User: The target is the Knr4/Smi1-like domain-containing protein.

Target sequence: MTDMFLEKFRALVPKYLEDEWQEEDGLPADELDAALAEHQFQVPPVLREFYLAVGGCEDIMEAYHYFWDPEELEVDDEGFLMFLEDEEEQFTWGFRVGDLSVPDPIVYRRNNARGQWKSEEGTFSEFVFDMFEWAFNDEDED

Starting nanobody, numbered sequentially rather than by an antibody scheme: EVQLVESGGGLVQAGGSLRLSCVASGITIDKIAVAWYRQPPGNERDWVATILGKNIVYADSVKGRFTVSRDNAKNTLYLQMNSLEPEDTATYYCWDTKSRIWGQGTLVTVSS

Backbone model:
């Protein structure tokens, strides 16, 4: 599988945490693939690369919203593979199962009170980079 | 090695029915998510339905007309297509989410 996102995800550490990326910031491939193999589905390549790059880094995985650990991934009754939730559990993010054949699928968000999924209008990689840019840089306004 | 073989396609008149089969080898279909997709002539591949465990999720365009089922003893996924319309004309594929392997496809032509 290509690794076209791996280095970009690793770069989140020096960019936002002011620290060098270390091997322990990612999940070891053997352990990750073993955890993912327990599911009846497979994650899109972009999410696997995200875990490889920063899945061992709590400062990224829980920096703003909480990324689910590989073992915790699941598909809801409406056919969305859920991977992220906010701290107050008001929103959940996921991939439509119909998009799992795409390496970097569009992200959807569910308003948990209403139960509706709406597109974030960006792919996982675009969504992740935009989210961290907003979360870390907006706090530093003069 | 994972292989998926679709069959059951053919020519049918609008309003008719067909049942497609996807026979799997190298995997056990009750332990993975498997999906049906279709590619209309000259168009991109569209999602039709996915079966994952007990859940079956359908695209809006086929809800109520298409039904997915599974025969675990035969390691086979089925797509029952009823009330067929000319826009259902496409090559139909099954797809395995874990191996990301596509079948060869089976052509369905719906005449008006």
């Amino acid at each position: 599988m290509t690794d076209m996102f791996l280095e970009k995800f690793r770069a989140l550490v020096p960019k936002y945490l002011e620290d060098e990326w270390q091997e322990e910031d990612g999940l070891p491939a053997d352990e990750l693939d073993a955890a993912l193999a327990e599911h009846q589905f497979q994650v899109p390549p972009v999410l696997r690369e995200f875990y490889l790059a920063v899945g061992g880094c709590e400062d990224i995985m829980e920096a703003y919203h909480y990324f689910w650990d590989p073992e915790e991934l699941e598909v809801d009754d409406e056919g969305f593979l859920m991977f992220l939730e906010d701290e107050e559990e008001q929103f959940t993010w996921g991939f439509r199962v119909g998009d799992l054949s795409v390496p970097d699928p569009i992200v959807y968000r569910r308003n948990n009170a209403r139960g509706q999924w709406k597109s974030e209008e960006g792919t996982f990689s675009e969504f992740v980079f935009d989210m961290f840019e907003w979360a870390f840089n907006d706090e530093d306004e003069d | 090695e994972v292989q998926l073989v679709e069959s059951g396609g053919g020519l049918v008149q609008a309003g008719g029915s067909l049942r497609l089969s996807c026979v799997a080898s190298g995997i056990t279909i009750d332990k993975i998510a498997v999906a049906w997709y279709r590619q209309p002539p000259g168009n991109e591949r569209d999602w039709v339905a996915t079966i994952l465990g007990k859940n079956i999720v359908y695209a809006d365009s086929v809800k109520g007309r298409f039904t997915v089922s599974r025969d675990n003893a035969k390691n086979t996924l089925y797509l029952q297509m009823n009330s067929l319309e000319p826009e259902d004309t496409a090559t139909y594929y099954c797809w395995d989410t874990k191996s990301r392997i596509w079948g060869q496809g089976t052509l369905v032509t719906v005449s008006s």

Every structure and binding outcome here comes from computation, not experiment.

Does the L52→F mutant hold onto the target as well as the starting nanobody?

Reply: No, it is predicted to hold on less well. In CDR2, L52 rests against target Q40, F41 and V75, while phenylalanine keeps only V75. The rigid ring probably fits this spot less well than a branched aliphatic chain. The starting design remains the parent, the best design so far, on which each mutant is built.

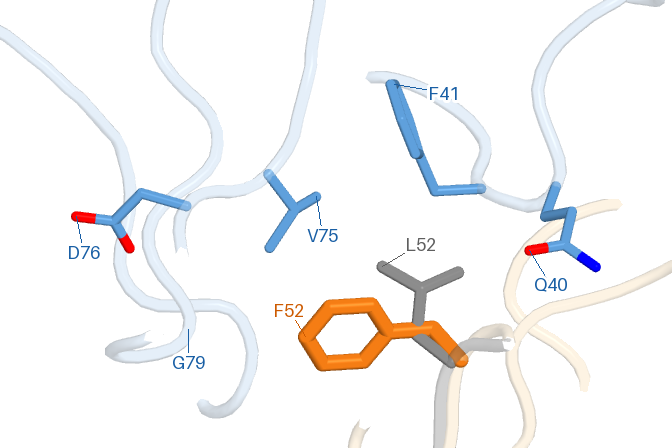
L52→F near target Q40, F41 and V75, with the old side chain gray, the new one orange and target residues blue. Here and below, any dashes link polar atoms that lie close in one sampled model; the discussion ignores those that don't recur across predictions.

User: Does K31→N make the binder stick better?

Reply: Yes, it improves predicted binding. In CDR1, lysine only grazes target Q40, whereas asparagine hydrogen-bonds to it, a plausible pairing of amides. Binder Y37 also gains a hydrogen bond to target S101, and binder T97 to the backbone of target Q42. This mutant becomes the parent.

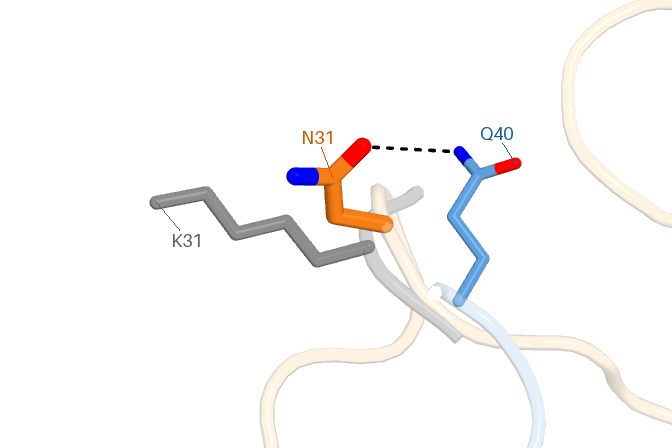
K31→N beside target Q40.

User: Is the I32→L mutant a stronger or weaker binder than the parent?

Reply: Weaker, by prediction. Either CDR1 side chain hardly reaches target Q40, so the local contacts don't explain it. Elsewhere, binder K98 loses its hydrogen bond to the backbone of target H39, which may contribute. I32 stays.

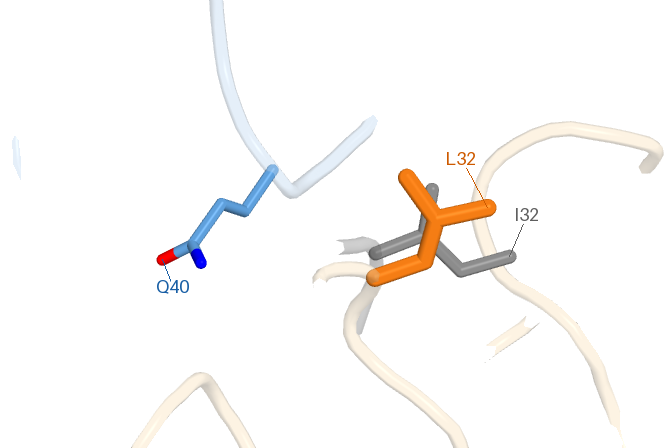
I32→L beside target Q40.

User: Any binding penalty from V57→Y together with T97→N?

Reply: None; it's a large predicted bonus. In CDR2, V57 touches only target G79, but tyrosine spreads across target V75, E78, G79 and V97 and hydrogen-bonds to the backbone of D76. In CDR3, N97 does what threonine does, lying against target F41 and Q42 and bonding to the Q42 backbone. Binder L52 loses touch with target Q40.

A broad ring with a polar tip seems suited to this partly hydrophobic patch, though the mutant cannot separate the replacements. Both enter the parent.

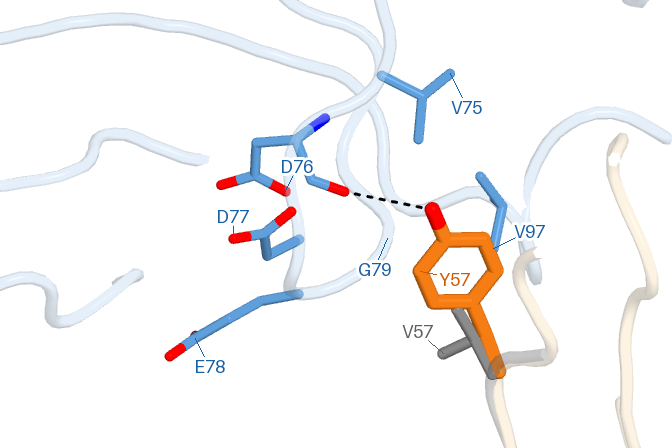
V57→Y among target V75, D76, E78, G79 and V97.

User: Is A33→L bad news for binding?

Reply: No, the prediction is good news. This CDR1 position keeps its backbone-to-backbone hydrogen bond with target Q40, and leucine reaches target F41, probably burying more of the aromatic ring. Binder I32 and L52 settle against target Q40, and binder T50 against target V97, although L52 leaves F41 and binder Y37 loses its bond to target S101. L33 is carried forward.

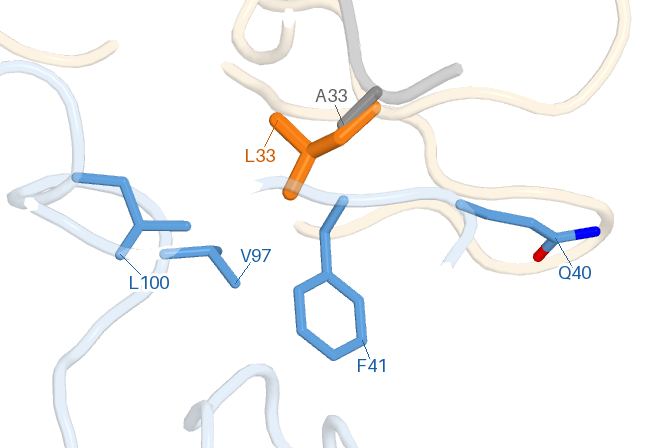
A33→L near target Q40, F41, V97 and L100.

User: With I32→T and L33→V, does the binder still hold on as well?

Reply: No, its computed hold is weaker. T32 only skims target Q40, and V33 still meets target F41 but loses the backbone bond to Q40. Binder N31 and L52 also leave Q40, and binder T50 leaves target V97, though the Y37 bond to target S101 returns. CDR1 may sit less snugly, but neither replacement can be blamed alone. The parent stands.

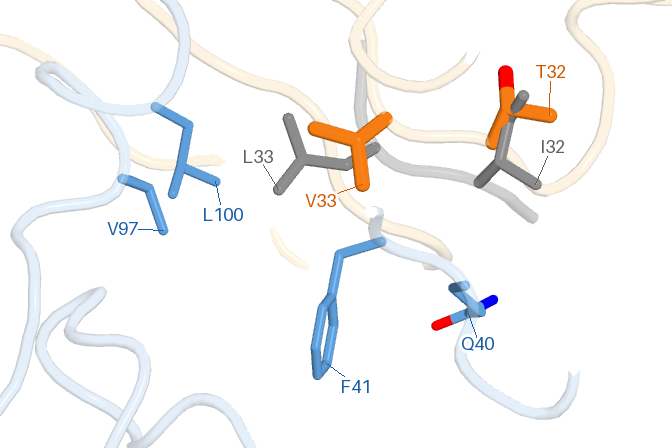
I32→T and L33→V near target Q40 and F41.

User: Does pairing L52→F with Y57→K improve binding?

Reply: No, it makes predicted binding worse. F52 keeps target V75 and trades Q40 for G79. K57 forms a salt bridge with target E78 but gives up the rest of tyrosine's contacts. Target V97 gains binder L33 and loses binder W47. An exposed charge pair may be poor compensation for the ring, although F52 could also contribute to the loss. Neither is kept.

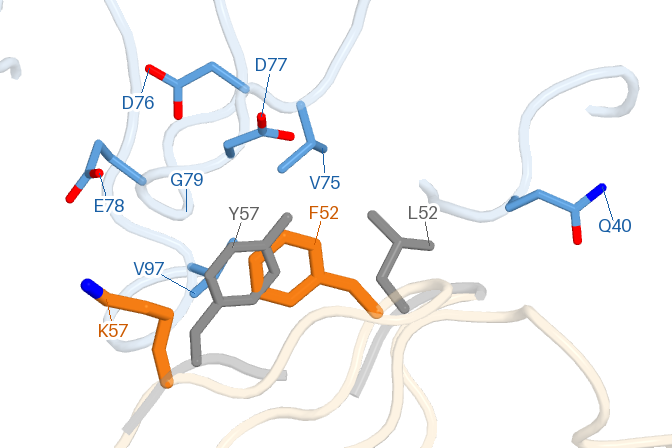
L52→F and Y57→K near target Q40, V75, E78 and G79.

User: Is the R100→G mutant stronger or weaker than the parent?

Reply: Neither; it is predicted to be about on par. In CDR3, R100 lies against target P45 and S101 and hydrogen-bonds to the backbones of target L100 and S101. Glycine makes no lasting contact, so the contacts don't explain the tie. The parent keeps R100.

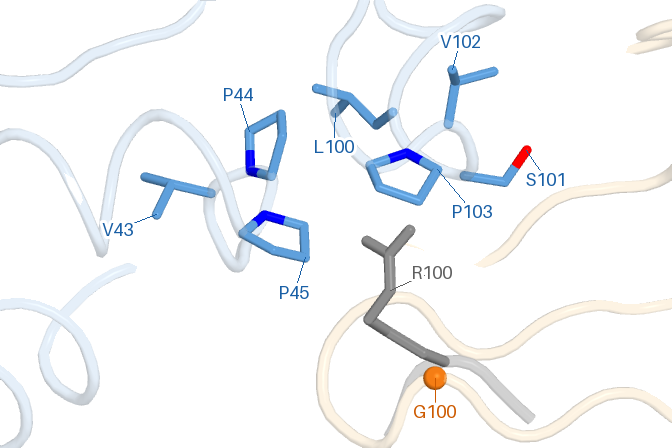
R100→G near target P45, L100 and S101.

User: Any penalty from I32→L in the current parent?

Reply: None predicted, and no bonus either. Both side chains now rest against target Q40. The same replacement is unfavorable in the earlier parent, so its effect appears to depend on its surroundings. I32 stays.

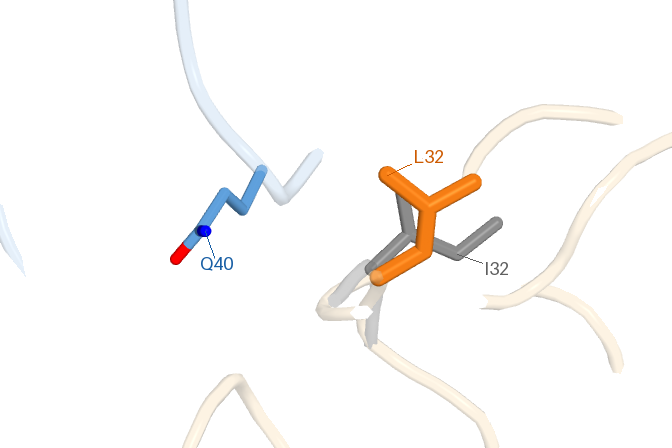
I32→L next to target Q40.

User: Is L52→I bad news for binding?

Reply: No, it is modelled as neither good nor bad. Isoleucine preserves leucine's contacts with target Q40 and V75, as might be expected from a similar aliphatic chain. Binder N31 gains hydrogen bonding to Q40 while binder I32 slips off it. L52 is retained.

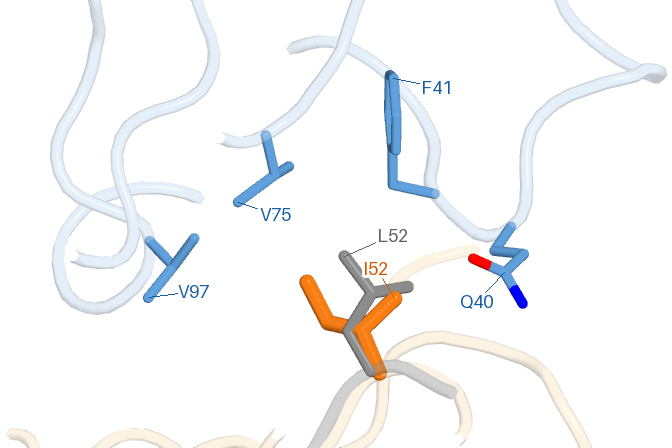
L52→I near target Q40, F41, V75 and V97.

User: Does the L33→P mutant hold on as well as the parent?

Reply: No, it is predicted to hold on far less well. Proline touches target Q40 and F41, but the backbone bond to Q40 is gone. Proline has no backbone NH to donate and constrains the chain, a likely explanation. Binder N31 and I32 also lose Q40, and binder T50 loses target V97, despite a regained bond from binder Y37 to target S101. L33 stays.

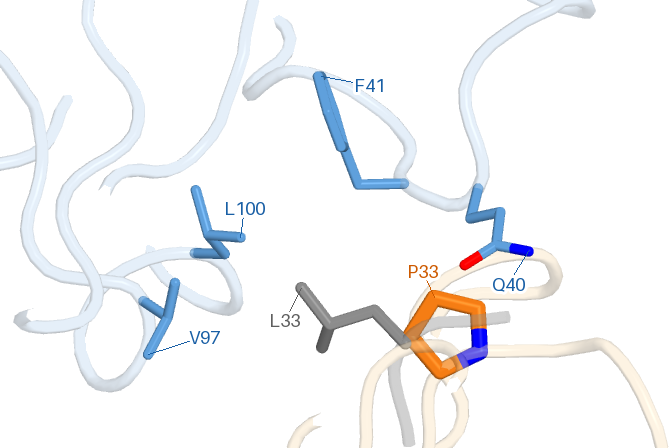
L33→P near target Q40 and F41.

User: Do N31→D and Y57→N together make the binder stick better?

Reply: No, computed binding gets worse. D31 leans on target Q40 just as N31 does in this parent. N57 hydrogen-bonds to the backbone of target E78 but lacks tyrosine's broad coverage. Binder N55 picks up a bond to the target D76 backbone, while binder W47 loses target V97. The contacts point toward position 57, without excluding a cost from the new charge at 31. The parent is unchanged.

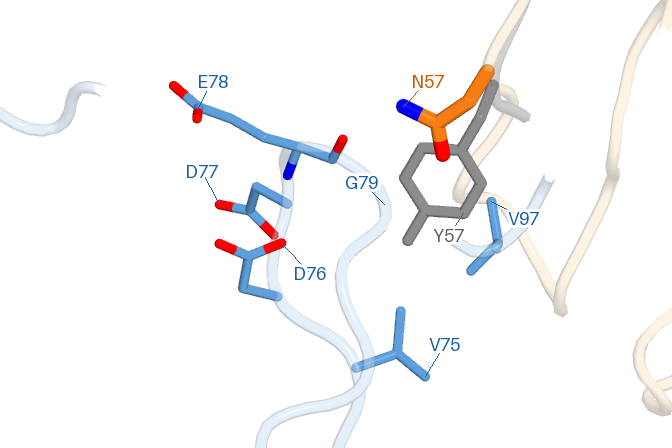
Y57→N among target V75, D76, E78, G79 and V97.

User: Is the I32→E mutant a stronger or weaker binder?

Reply: Neither; the prediction puts it about level with the parent. Glutamate only brushes target Q40, where isoleucine sits closely, and binder N31 loses its Q40 contact too. Those contacts seem to count for little here. The replacement is not adopted.

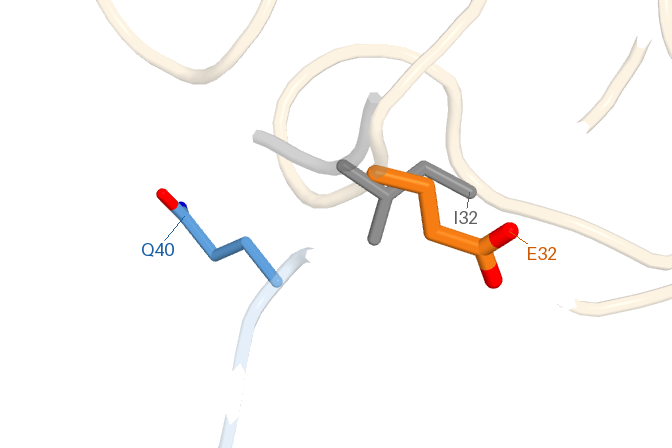
I32→E beside target Q40.

User: Does N31→Q carry a binding penalty?

Reply: None is predicted, nor any bonus. The longer amide still lies against target Q40, though binder I32 no longer does. Similar chemistry probably lets glutamine stand in for asparagine. The parent keeps N31.

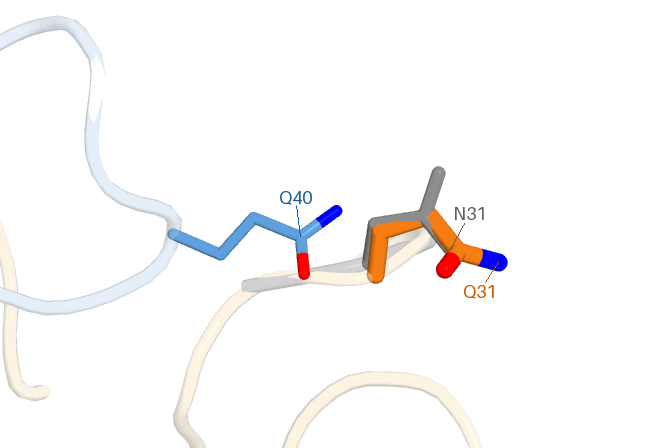
N31→Q beside target Q40.

User: Is L52→P with Y57→L bad news?

Reply: Yes, very bad news for predicted binding. P52 loses leucine's hold on target Q40 and V75. L57 keeps target E78 and G79 but loses V75, V97 and the D76 backbone bond. Binder W47 also leaves V97, and binder I32 leaves Q40 as N31 gains a bond there. Together the replacements appear to strip much of CDR2's hydrophobic contact, and proline may distort the loop. Neither is kept.

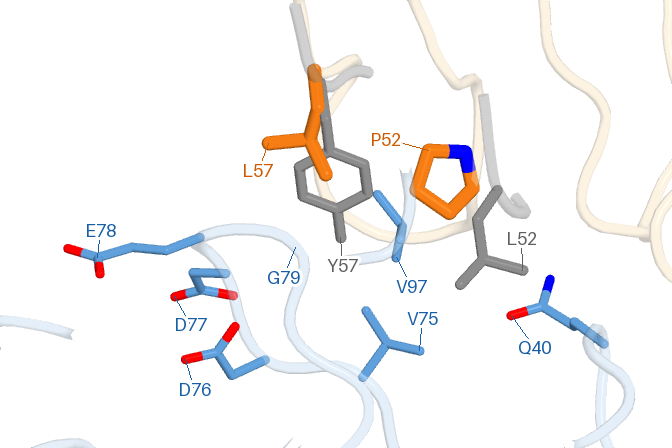
L52→P and Y57→L near target Q40, V75, E78, G79 and V97.

User: Does the I32→R mutant still hold on as well?

Reply: Yes, about as well, by prediction. Arginine makes only glancing contact with target Q40, unlike isoleucine, and binder N31 loses its contact there. With either charge tolerated, this side chain may point largely toward solvent. I32 stays.

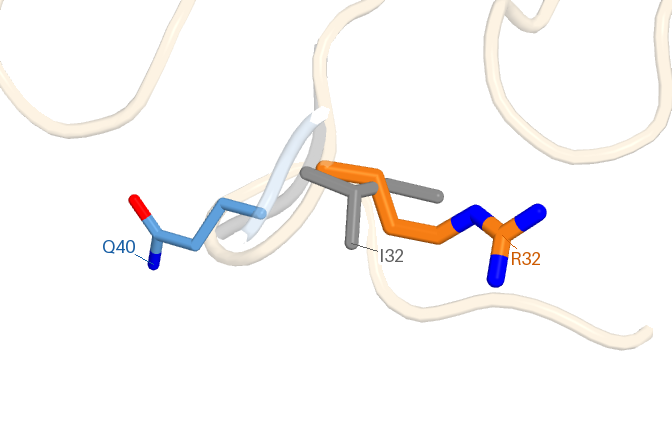
I32→R beside target Q40.

User: Does combining T50→M with N97→H improve binding?

Reply: No, predicted binding is far worse. In the parent, T50 in CDR2 touches target V97, while N97 meets target F41 and Q42 and bonds to the Q42 backbone. The mutant cannot be placed reliably on the target, so its contacts are unknown. Larger side chains might crowd the interface, but that is a guess, and either replacement could be responsible. The parent stands.

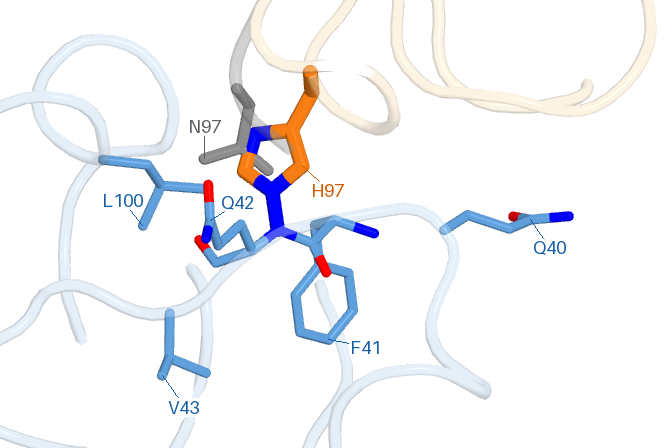
N97→H near target Q40, F41, Q42, V43 and L100.

User: Is the mutant with Y57→N alone stronger or weaker than the parent?

Reply: Weaker, in the prediction. Asparagine only skims target D77, E78, G79 and V97, losing tyrosine's close fit and its bond to the D76 backbone. Binder N55 bonds to that backbone instead and binder Y37 to target S101, while binder I32 leaves target Q40. This isolates position 57 and suggests that hydrogen bonds elsewhere do not make up for the ring. Y57 stays.

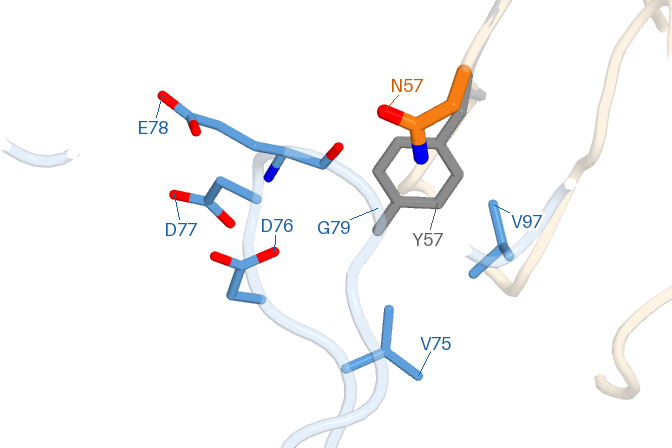
Y57→N among target D76, D77, E78, G79 and V97.

User: Which design is best overall?

Reply: The parent carrying K31→N, A33→L, V57→Y and T97→N. It is predicted to bind far better than the start, with a confidently modelled interface.

Final sequence: EVQLVESGGGLVQAGGSLRLSCVASGITIDNILVAWYRQPPGNERDWVATILGKNIYYADSVKGRFTVSRDNAKNTLYLQMNSLEPEDTATYYCWDNKSRIWGQGTLVTVSS

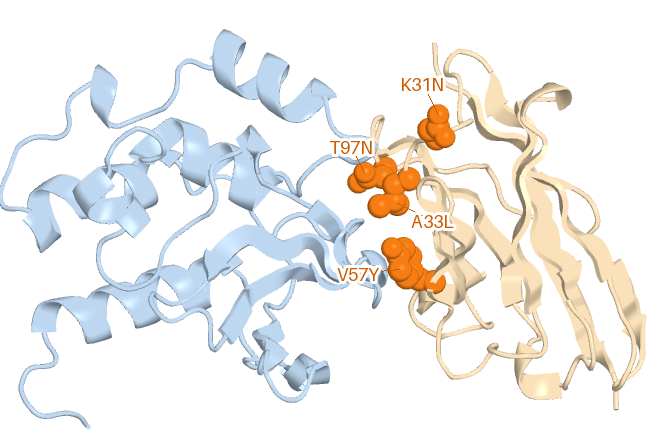
The final complex, with the target pale blue, the binder pale orange and side chains that differ from the start as orange spheres.

User: What does this target want from a binder?

Reply: Along the target's Q40–Q42 loop, the predictions favor hydrogen bonds to the backbone and hydrophobic cover for F41. On the binder, that means leucine at 33 with its backbone bond intact, a compact polar residue such as asparagine at 97, and a neutral amide rather than lysine at 31. Around target V75, G79 and V97, they favor tyrosine at binder position 57 and leucine or isoleucine at 52.

Binder Y37, W47, W95 and W102 line the target's V97–S101 stretch, and binder K98 bonds to the backbones of target A37 and H39, but their preferences are untested. Binder position 32 tolerates varied side chains in the final design, and R100 appears dispensable despite its contacts.

The predictions argue against proline at 33, phenylalanine at 52 and asparagine at 57. They also disfavor T32 with V33, F52 with K57, and especially P52 with L57 and M50 with H97, though those verdicts apply to the pairs.